Student: How can a small helical binder grip a surface where aromatic and aliphatic side chains lie among charged ones? The target is peptidoglycan-recognition protein LF-like from Macrosteles quadrilineatus, possibly a single domain of it.

Target: MARKEGQYAQFIPRQMWKADPEFPKGMTPLKTPVENVVAAWTNTPPCSSPQECMTAVRMIQKKHVESGLPDIAHNFLIGGDGRIYEGRGWRHQGPVYPETVEDHERLNNNCVEIAFIDWAYDQKQTIFFETMDVLVGQVQEFGHITEAFSLYLSLRGDIVLFERYSKDKAKQVF

Starting binder, 78 residues: DDAEDFFALLNIVRSYFEEFAKRNRRSRRYARRVIAASRRTARQIRRGRRFRSLREVIRNIRRAAGGDDGDEVFAFLE

Computed backbone of the complex, before any changes:
């Protein structure tokens, strides 16, 4: 069934998708409020049920930990089921962008990264951006994202400014 | 440089503005222009037009949809 306007996105905490490690160490505290949101793609098969998506998040965490990270890199993830999965949350810095990213100084320890569980090159659904809007609104209400913020897109390590949001101009876009 | 990344970006732009048009009736005409510009840009790339970066592709879409490269970006910060 298509998601109706105004419906809430369910939040799946680390305990529910069975994060392992559940309480990782060695992460930098995130300095909130952040001024930027980065939308990324996991470039892994999409998932369409909570069970499939929780499995996908566990596998992504495993891959990242095996690569040397203390935890899954993303602050949050969004599945094709329209649910929000807790990664590092808003308490810890997500990815650290290298000098090859043009805006890295602006983004590092000043963003939350929200990853869509899908292939970027095969993106055909709007559920990700709709769910991201719900998440960002909630995190902003808690004071973790500034009222005026920038949205970036991350594609294979290239990160580009996509849109800016302002409370006074919230209905103006792109 | 990588055409696959450019096509991915163009699909993302289209998907985003299709959903945006549902929520923002006042800007629906602009959203449709952005979608049309992204489709035209995809055709240009298939015909051999080259872009240096994702940023250049976004700038091209904004210009074709009726905005100046810098002015739309900075208009949201005032």
């Amino acid at each position: 069934m298509a998601r109706k306007e105004g419906q809430y996105a369910q939040f799946i905490p680390r305990q529910m998708w069975k994060a392992d490690p559940e309480f990782p160490k060695g992460m930098t505290p995130l300095k909130t409020p952040v001024e930027n949101v980065v939308a990324a793609w996991t470039n892994t098969p999409p998932c369409s049920s909570p069970q499939e998506c929780m499995t996908a998040v566990r596998m992504i965490q495993k891959k990242h930990v095996e690569s040397g990270l203390p935890d899954i890199a993303h602050n949050f993830l969004i599945g094709g089921d329209g649910r929000i999965y807790e990664g590092r949350g808003w308490r810890h810095q997500g990815p650290v962008y290298p000098e090859t990213v043009e805006d890295h100084e602006r983004l590092n320890n000043n963003c939350v990264e929200i990853a869509f569980i899908d292939w970027a090159y095969d993106q055909k659904q709007t559920i990700f951006f709709e769910t991201m809007d719900v998440l960002v609104g909630q995190v902003q209400e808690f004071g973790h994202i500034t009222e005026a913020f920038s949205l970036y897109l991350s594609l294979r390590g290239d990160i580009v400014l996509f849109e800016r949001y302002s409370k006074d101009k919230a209905k103006q876009v792109f | 440089d990588d055409a696959e990344d450019f096509f991915a970006l163009l699909n993302i732009v289209r998907s985003y503005f299709e959903e945006f048009a549902k929520r923002n009736r006042r800007s629906r005409r602009y959203a449709r222009r952005v979608i049309a510009a992204s489709r035209r840009t995809a055709r240009q790339i298939r015909r051999g037009r080259r872009f240096r970066s994702l940023r250049e592709v976004i700038r091209n879409i904004r210009r074709a949809a009726g905005g100046d490269d810098g002015d739309e970006v900075f208009a949201f910060l005032e």

Tutor: It has to cover nonpolar groups without stranding polar ones away from water. All structures and outcomes here come from a prediction model's assessment of the interface, with no laboratory measurement.

Student: What about Y16I with Y30M? Binder Y16 lies against target F129, F162 and E163, hydrogen-bonding to E163 and Y165. Binder Y30 touches target F174 and bonds to its backbone.

Tutor: The variant ranks far worse, and the model cannot place it reliably. Two rings and their hydroxyls disappear together, so either replacement could be responsible.

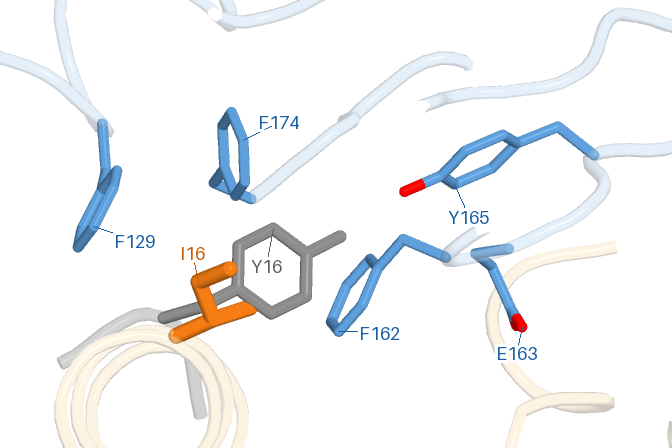
Y16I near target F129, F162, E163 and Y165, with the old side chain gray, the new one orange and target residues blue. In every panel, a dashed line is a polar contact in that particular model; the text follows the consensus of the predictions, so the two can differ.

Student: And I12L with R26E? Binder I12 rests on target W41, F129 and L155, while R26 has no lasting contact.

Tutor: Predicted affinity falls sharply, leaving no trustworthy arrangement. Leucine branches differently and may fit that hydrophobic patch poorly, though the charge reversal could also matter.

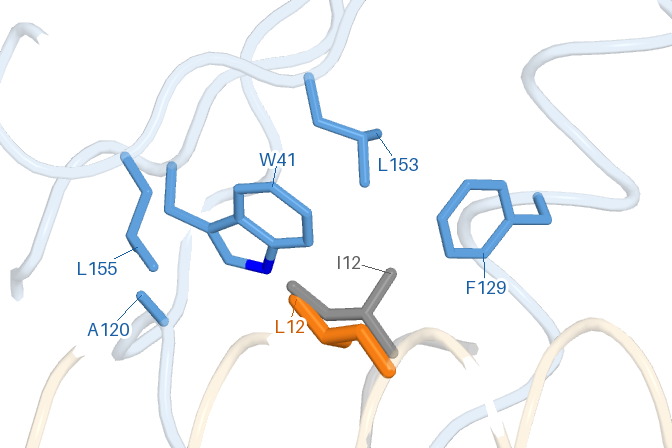
I12L beside target W41, F129 and L155.

Student: What does Y16Q do alone, in place of the tyrosine against target F129, F162 and E163?

Tutor: It is expected to hurt, and its placement is uncertain. Glutamine can still hydrogen-bond, which suggests that the aromatic ring matters.

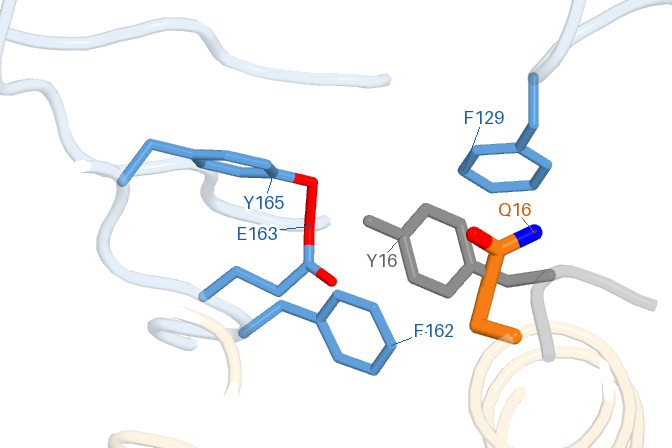
Y16Q near target F129, F162 and E163.

Student: Next, I12M with E19D. Binder I12 covers the W41 patch, and E19 touches target T126, near the like-charged E130.

Tutor: This scores far below the parent sequence, with no dependable docking. Flexible methionine may fill the patch less well, or aspartate may weaken the helix.

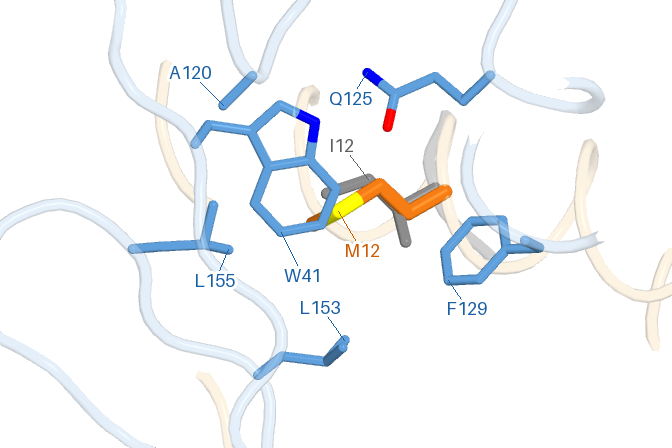
I12M beside target W41, F129 and L155.

Student: And I12G with R14H? Besides that same isoleucine, this replaces an arginine that only grazes target Q123.

Tutor: By the model, it is much less likely to bind, and no clear complex emerges. Glycine removes the hydrophobic side chain and favors helices poorly, making it the likelier cause.

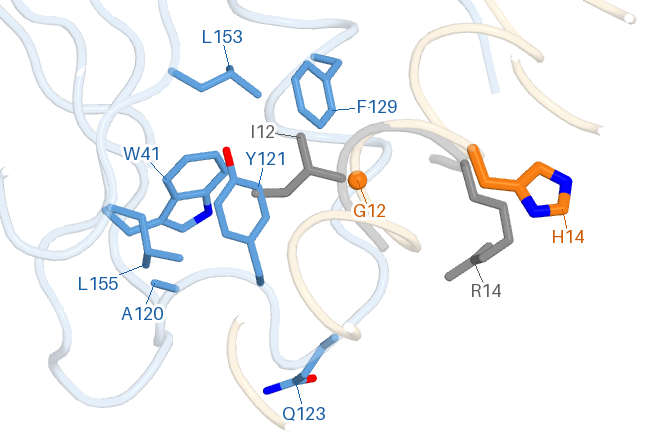
I12G and R14H with target W41, Q123, F129 and L155.

Student: What about E78N, at the binder's last residue, which has no stable target contact?

Tutor: It ranks better and becomes the parent sequence. The asparagine finds no steady partner either, and binder R55 loses its salt bridge to target D103. The contacts don't explain the gain.

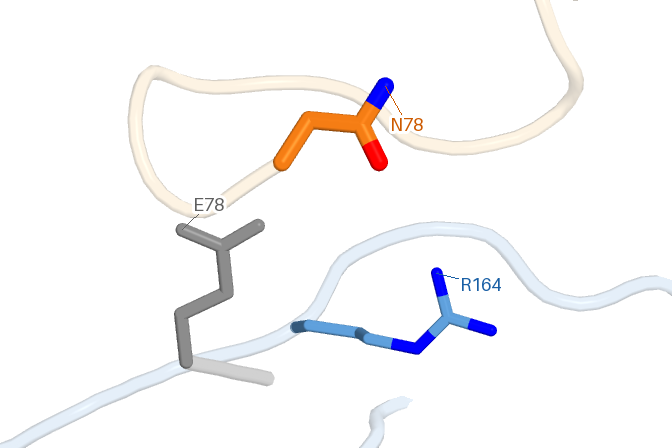
E78N near target R164, with the old binder laid onto the new pose.

Student: Then S15R with R26A? Binder S15 now brushes target T126 and F129, and R26 brushes V173.

Tutor: Predicted affinity drops. R15 hydrogen-bonds to the target's Q123 backbone, while A26 makes no regular contact. Arginine may be too bulky here, but the two effects can't be separated.

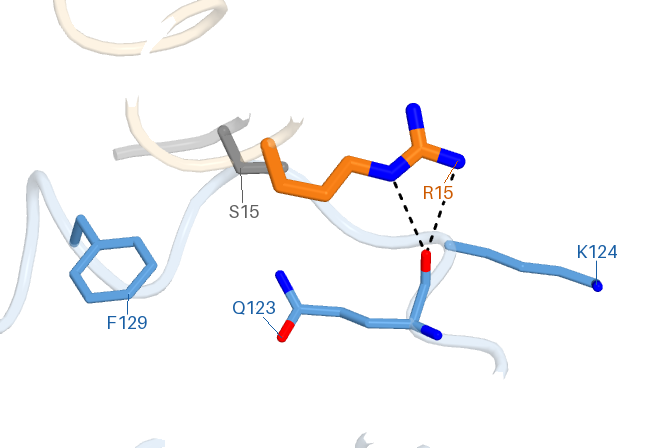
S15R beside target Q123, K124 and F129.

Student: How about F74W? This binder loop residue leans on target F162, and their backbones share a hydrogen bond.

Tutor: The ranking is essentially unchanged, so the parent sequence stays. The binder shifts: W74 still touches F162 but bonds backbone to backbone with target R164, and binder F76 and L77 gain contacts. Apparently these only rearrange the grip.

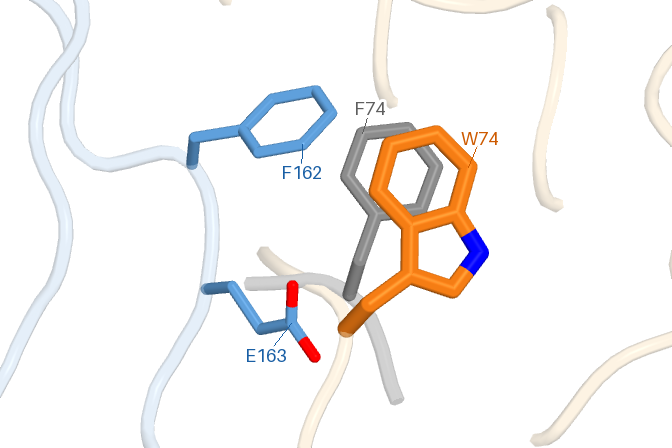
F74W beside target F162 and E163.

Student: Suppose F74W, at that F162 contact, comes with L54Y. Binder L54, in the third helix, sits against target L155 and D158.

Tutor: The pair is expected to help, and both carry forward. Y54 keeps those neighbors, adds target R156 and V160, and hydrogen-bonds to the R156 backbone. W74 stays on F162, though the binder moves and its E4 loses a salt bridge to R156. Since F74W alone is neutral, tyrosine's reach and hydroxyl probably supply the gain.

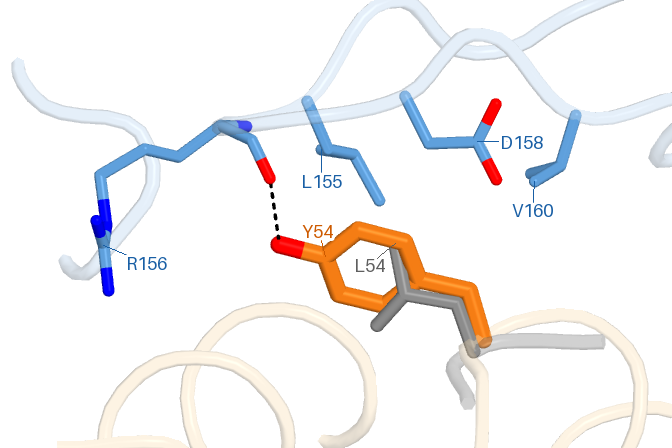
L54Y among target L155, R156, D158 and V160.

Student: What happens with A8E, where the binder's alanine meets target Y121?

Tutor: It ranks far worse, without a credible binding position. There is probably too little room, or too little water, for a long charged side chain.

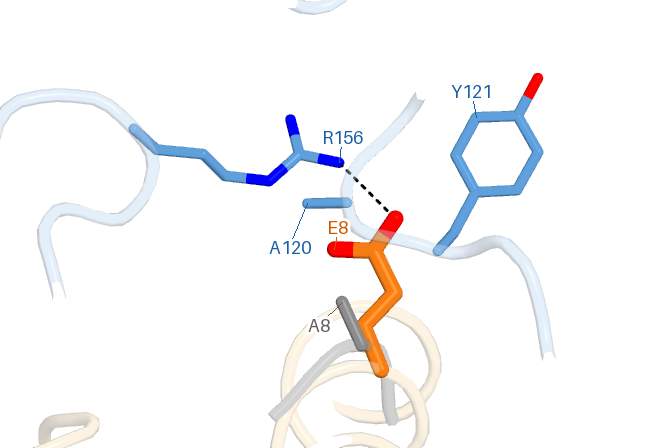
A8E near target A120, Y121 and R156.

Student: And A8S at that Y121 contact, with E72V? Binder E72 forms a salt bridge with target K169.

Tutor: The variant scores below the parent sequence. S8 still touches Y121, but V72 has no steady partner. The binder shifts, gaining contact with target Q125 while losing some with R156 and F129. The missing salt bridge or serine's polarity could be the cost.

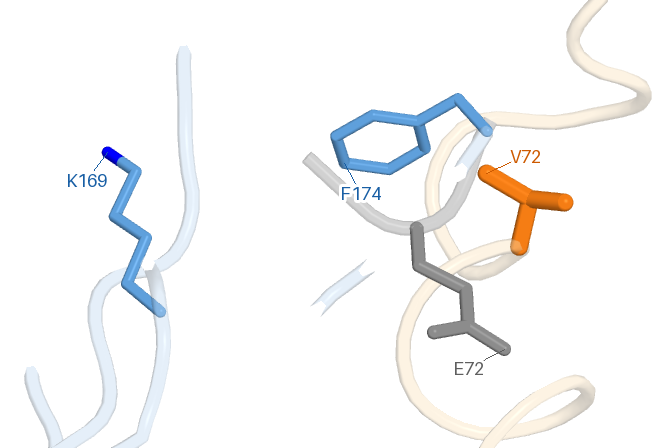
E72V near target K169 and F174.

Student: Next is Y16V with E18D. Binder Y16 still contacts target F129, F162 and E163, and E18 just reaches T126.

Tutor: Predicted affinity falls steeply, and the complex is poorly defined. Like isoleucine and glutamine, valine lacks the ring that seems to span those phenylalanines, although E18D may contribute.

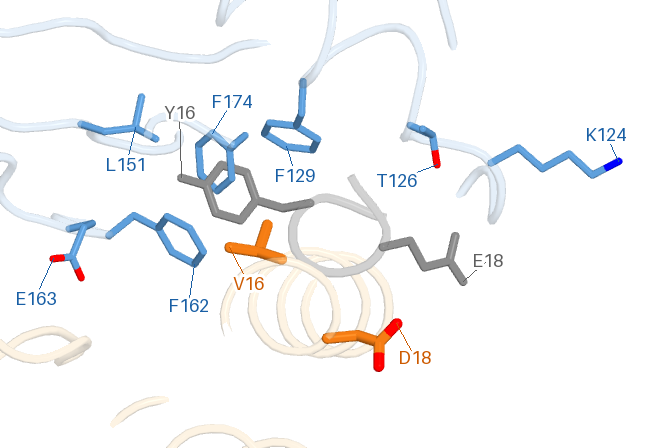
Y16V and E18D with target T126, F129, F162 and E163.

Student: What about S15E? The binder's serine now bonds to the target's Q125 backbone and nestles against Q125, T126 and F129.

Tutor: It is less likely to bind, by the model. E15 hydrogen-bonds to both Q125 and T126, and binder N11 gains a bond to target Q123, yet the E15–F129 and Y54–R156 contacts are absent. As with arginine, a long charged residue may fit poorly despite extra hydrogen bonds.

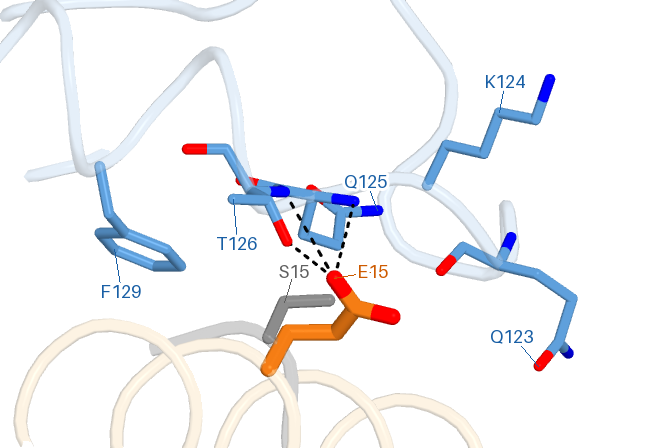
S15E beside target Q125, T126 and F129.

Student: And V13K with R23M? Binder V13 touches target F162, while R23 currently has no consistent partner.

Tutor: It scores far below the parent sequence and cannot be positioned with confidence. A charge against the phenylalanine is a plausible cause, though neither replacement is tested alone.

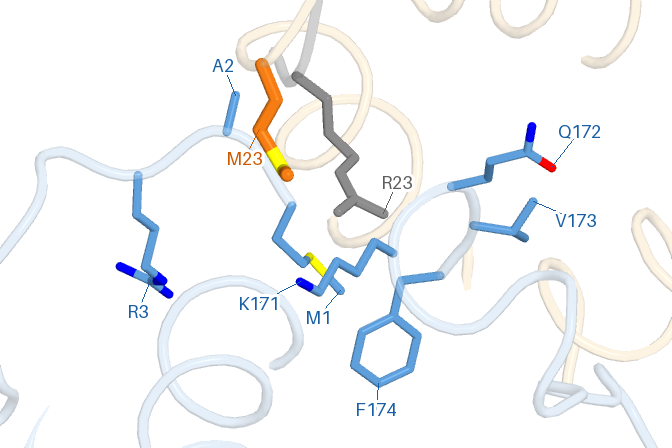
R23M near target Q172, V173 and F174, with the variant laid onto the earlier design's pose.

Student: What about E19V with F76P? Binder E19 lies against target F129 and the like-charged E130, and F76 skims R164.

Tutor: Predicted affinity rises, and both replacements are kept. V19 contacts target T126, F129 and E130, while P76 has no steady contact. As the binder resettles, its K22 pairs with E130 and its N11 bonds to the Q123 backbone. Removing repulsion, which aspartate would retain, plausibly helps, but proline may share the credit.

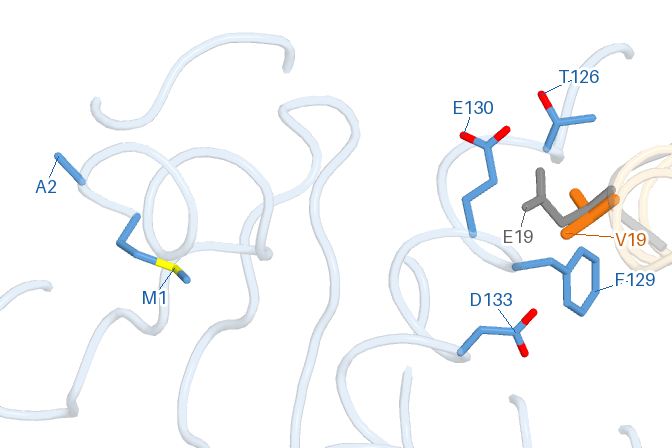
E19V beside target T126, F129, E130 and D133.

Student: Which design comes out on top?

Tutor: That one, carrying E19V, L54Y, F74W, F76P and E78N. It ranks far better than the start, with a confidently predicted interface.

Final binder: DDAEDFFALLNIVRSYFEVFAKRNRRSRRYARRVIAASRRTARQIRRGRRFRSYREVIRNIRRAAGGDDGDEVWAPLN

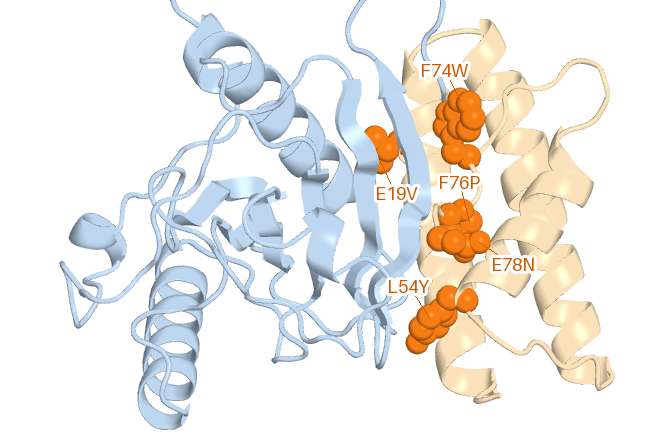
The final complex, with the target pale blue, the binder pale orange and side chains that differ from the start as orange spheres.

Student: So what does this target want from a binder?

Tutor: The predictions favor a hydrophobic face on the first helix: L9, I12, V13 and an aromatic Y16 over target W41, F129, L155 and F162. Evidence is most direct for Y16, since I12 and V13 change only alongside other residues. Binder positions 8 and 15 seem to need small side chains, 19 a nonpolar one, and 54 a tyrosine reaching the target's R156 backbone.

Around that core, the modelled salt bridges join binder D5 to target R156, K22 to E130, R23 to D133, and R55 to E102 and D158. The predictions argue against long charged residues at 8 and 15, losing the ring at 16, and probably a charge at 13 or an acid facing target E130.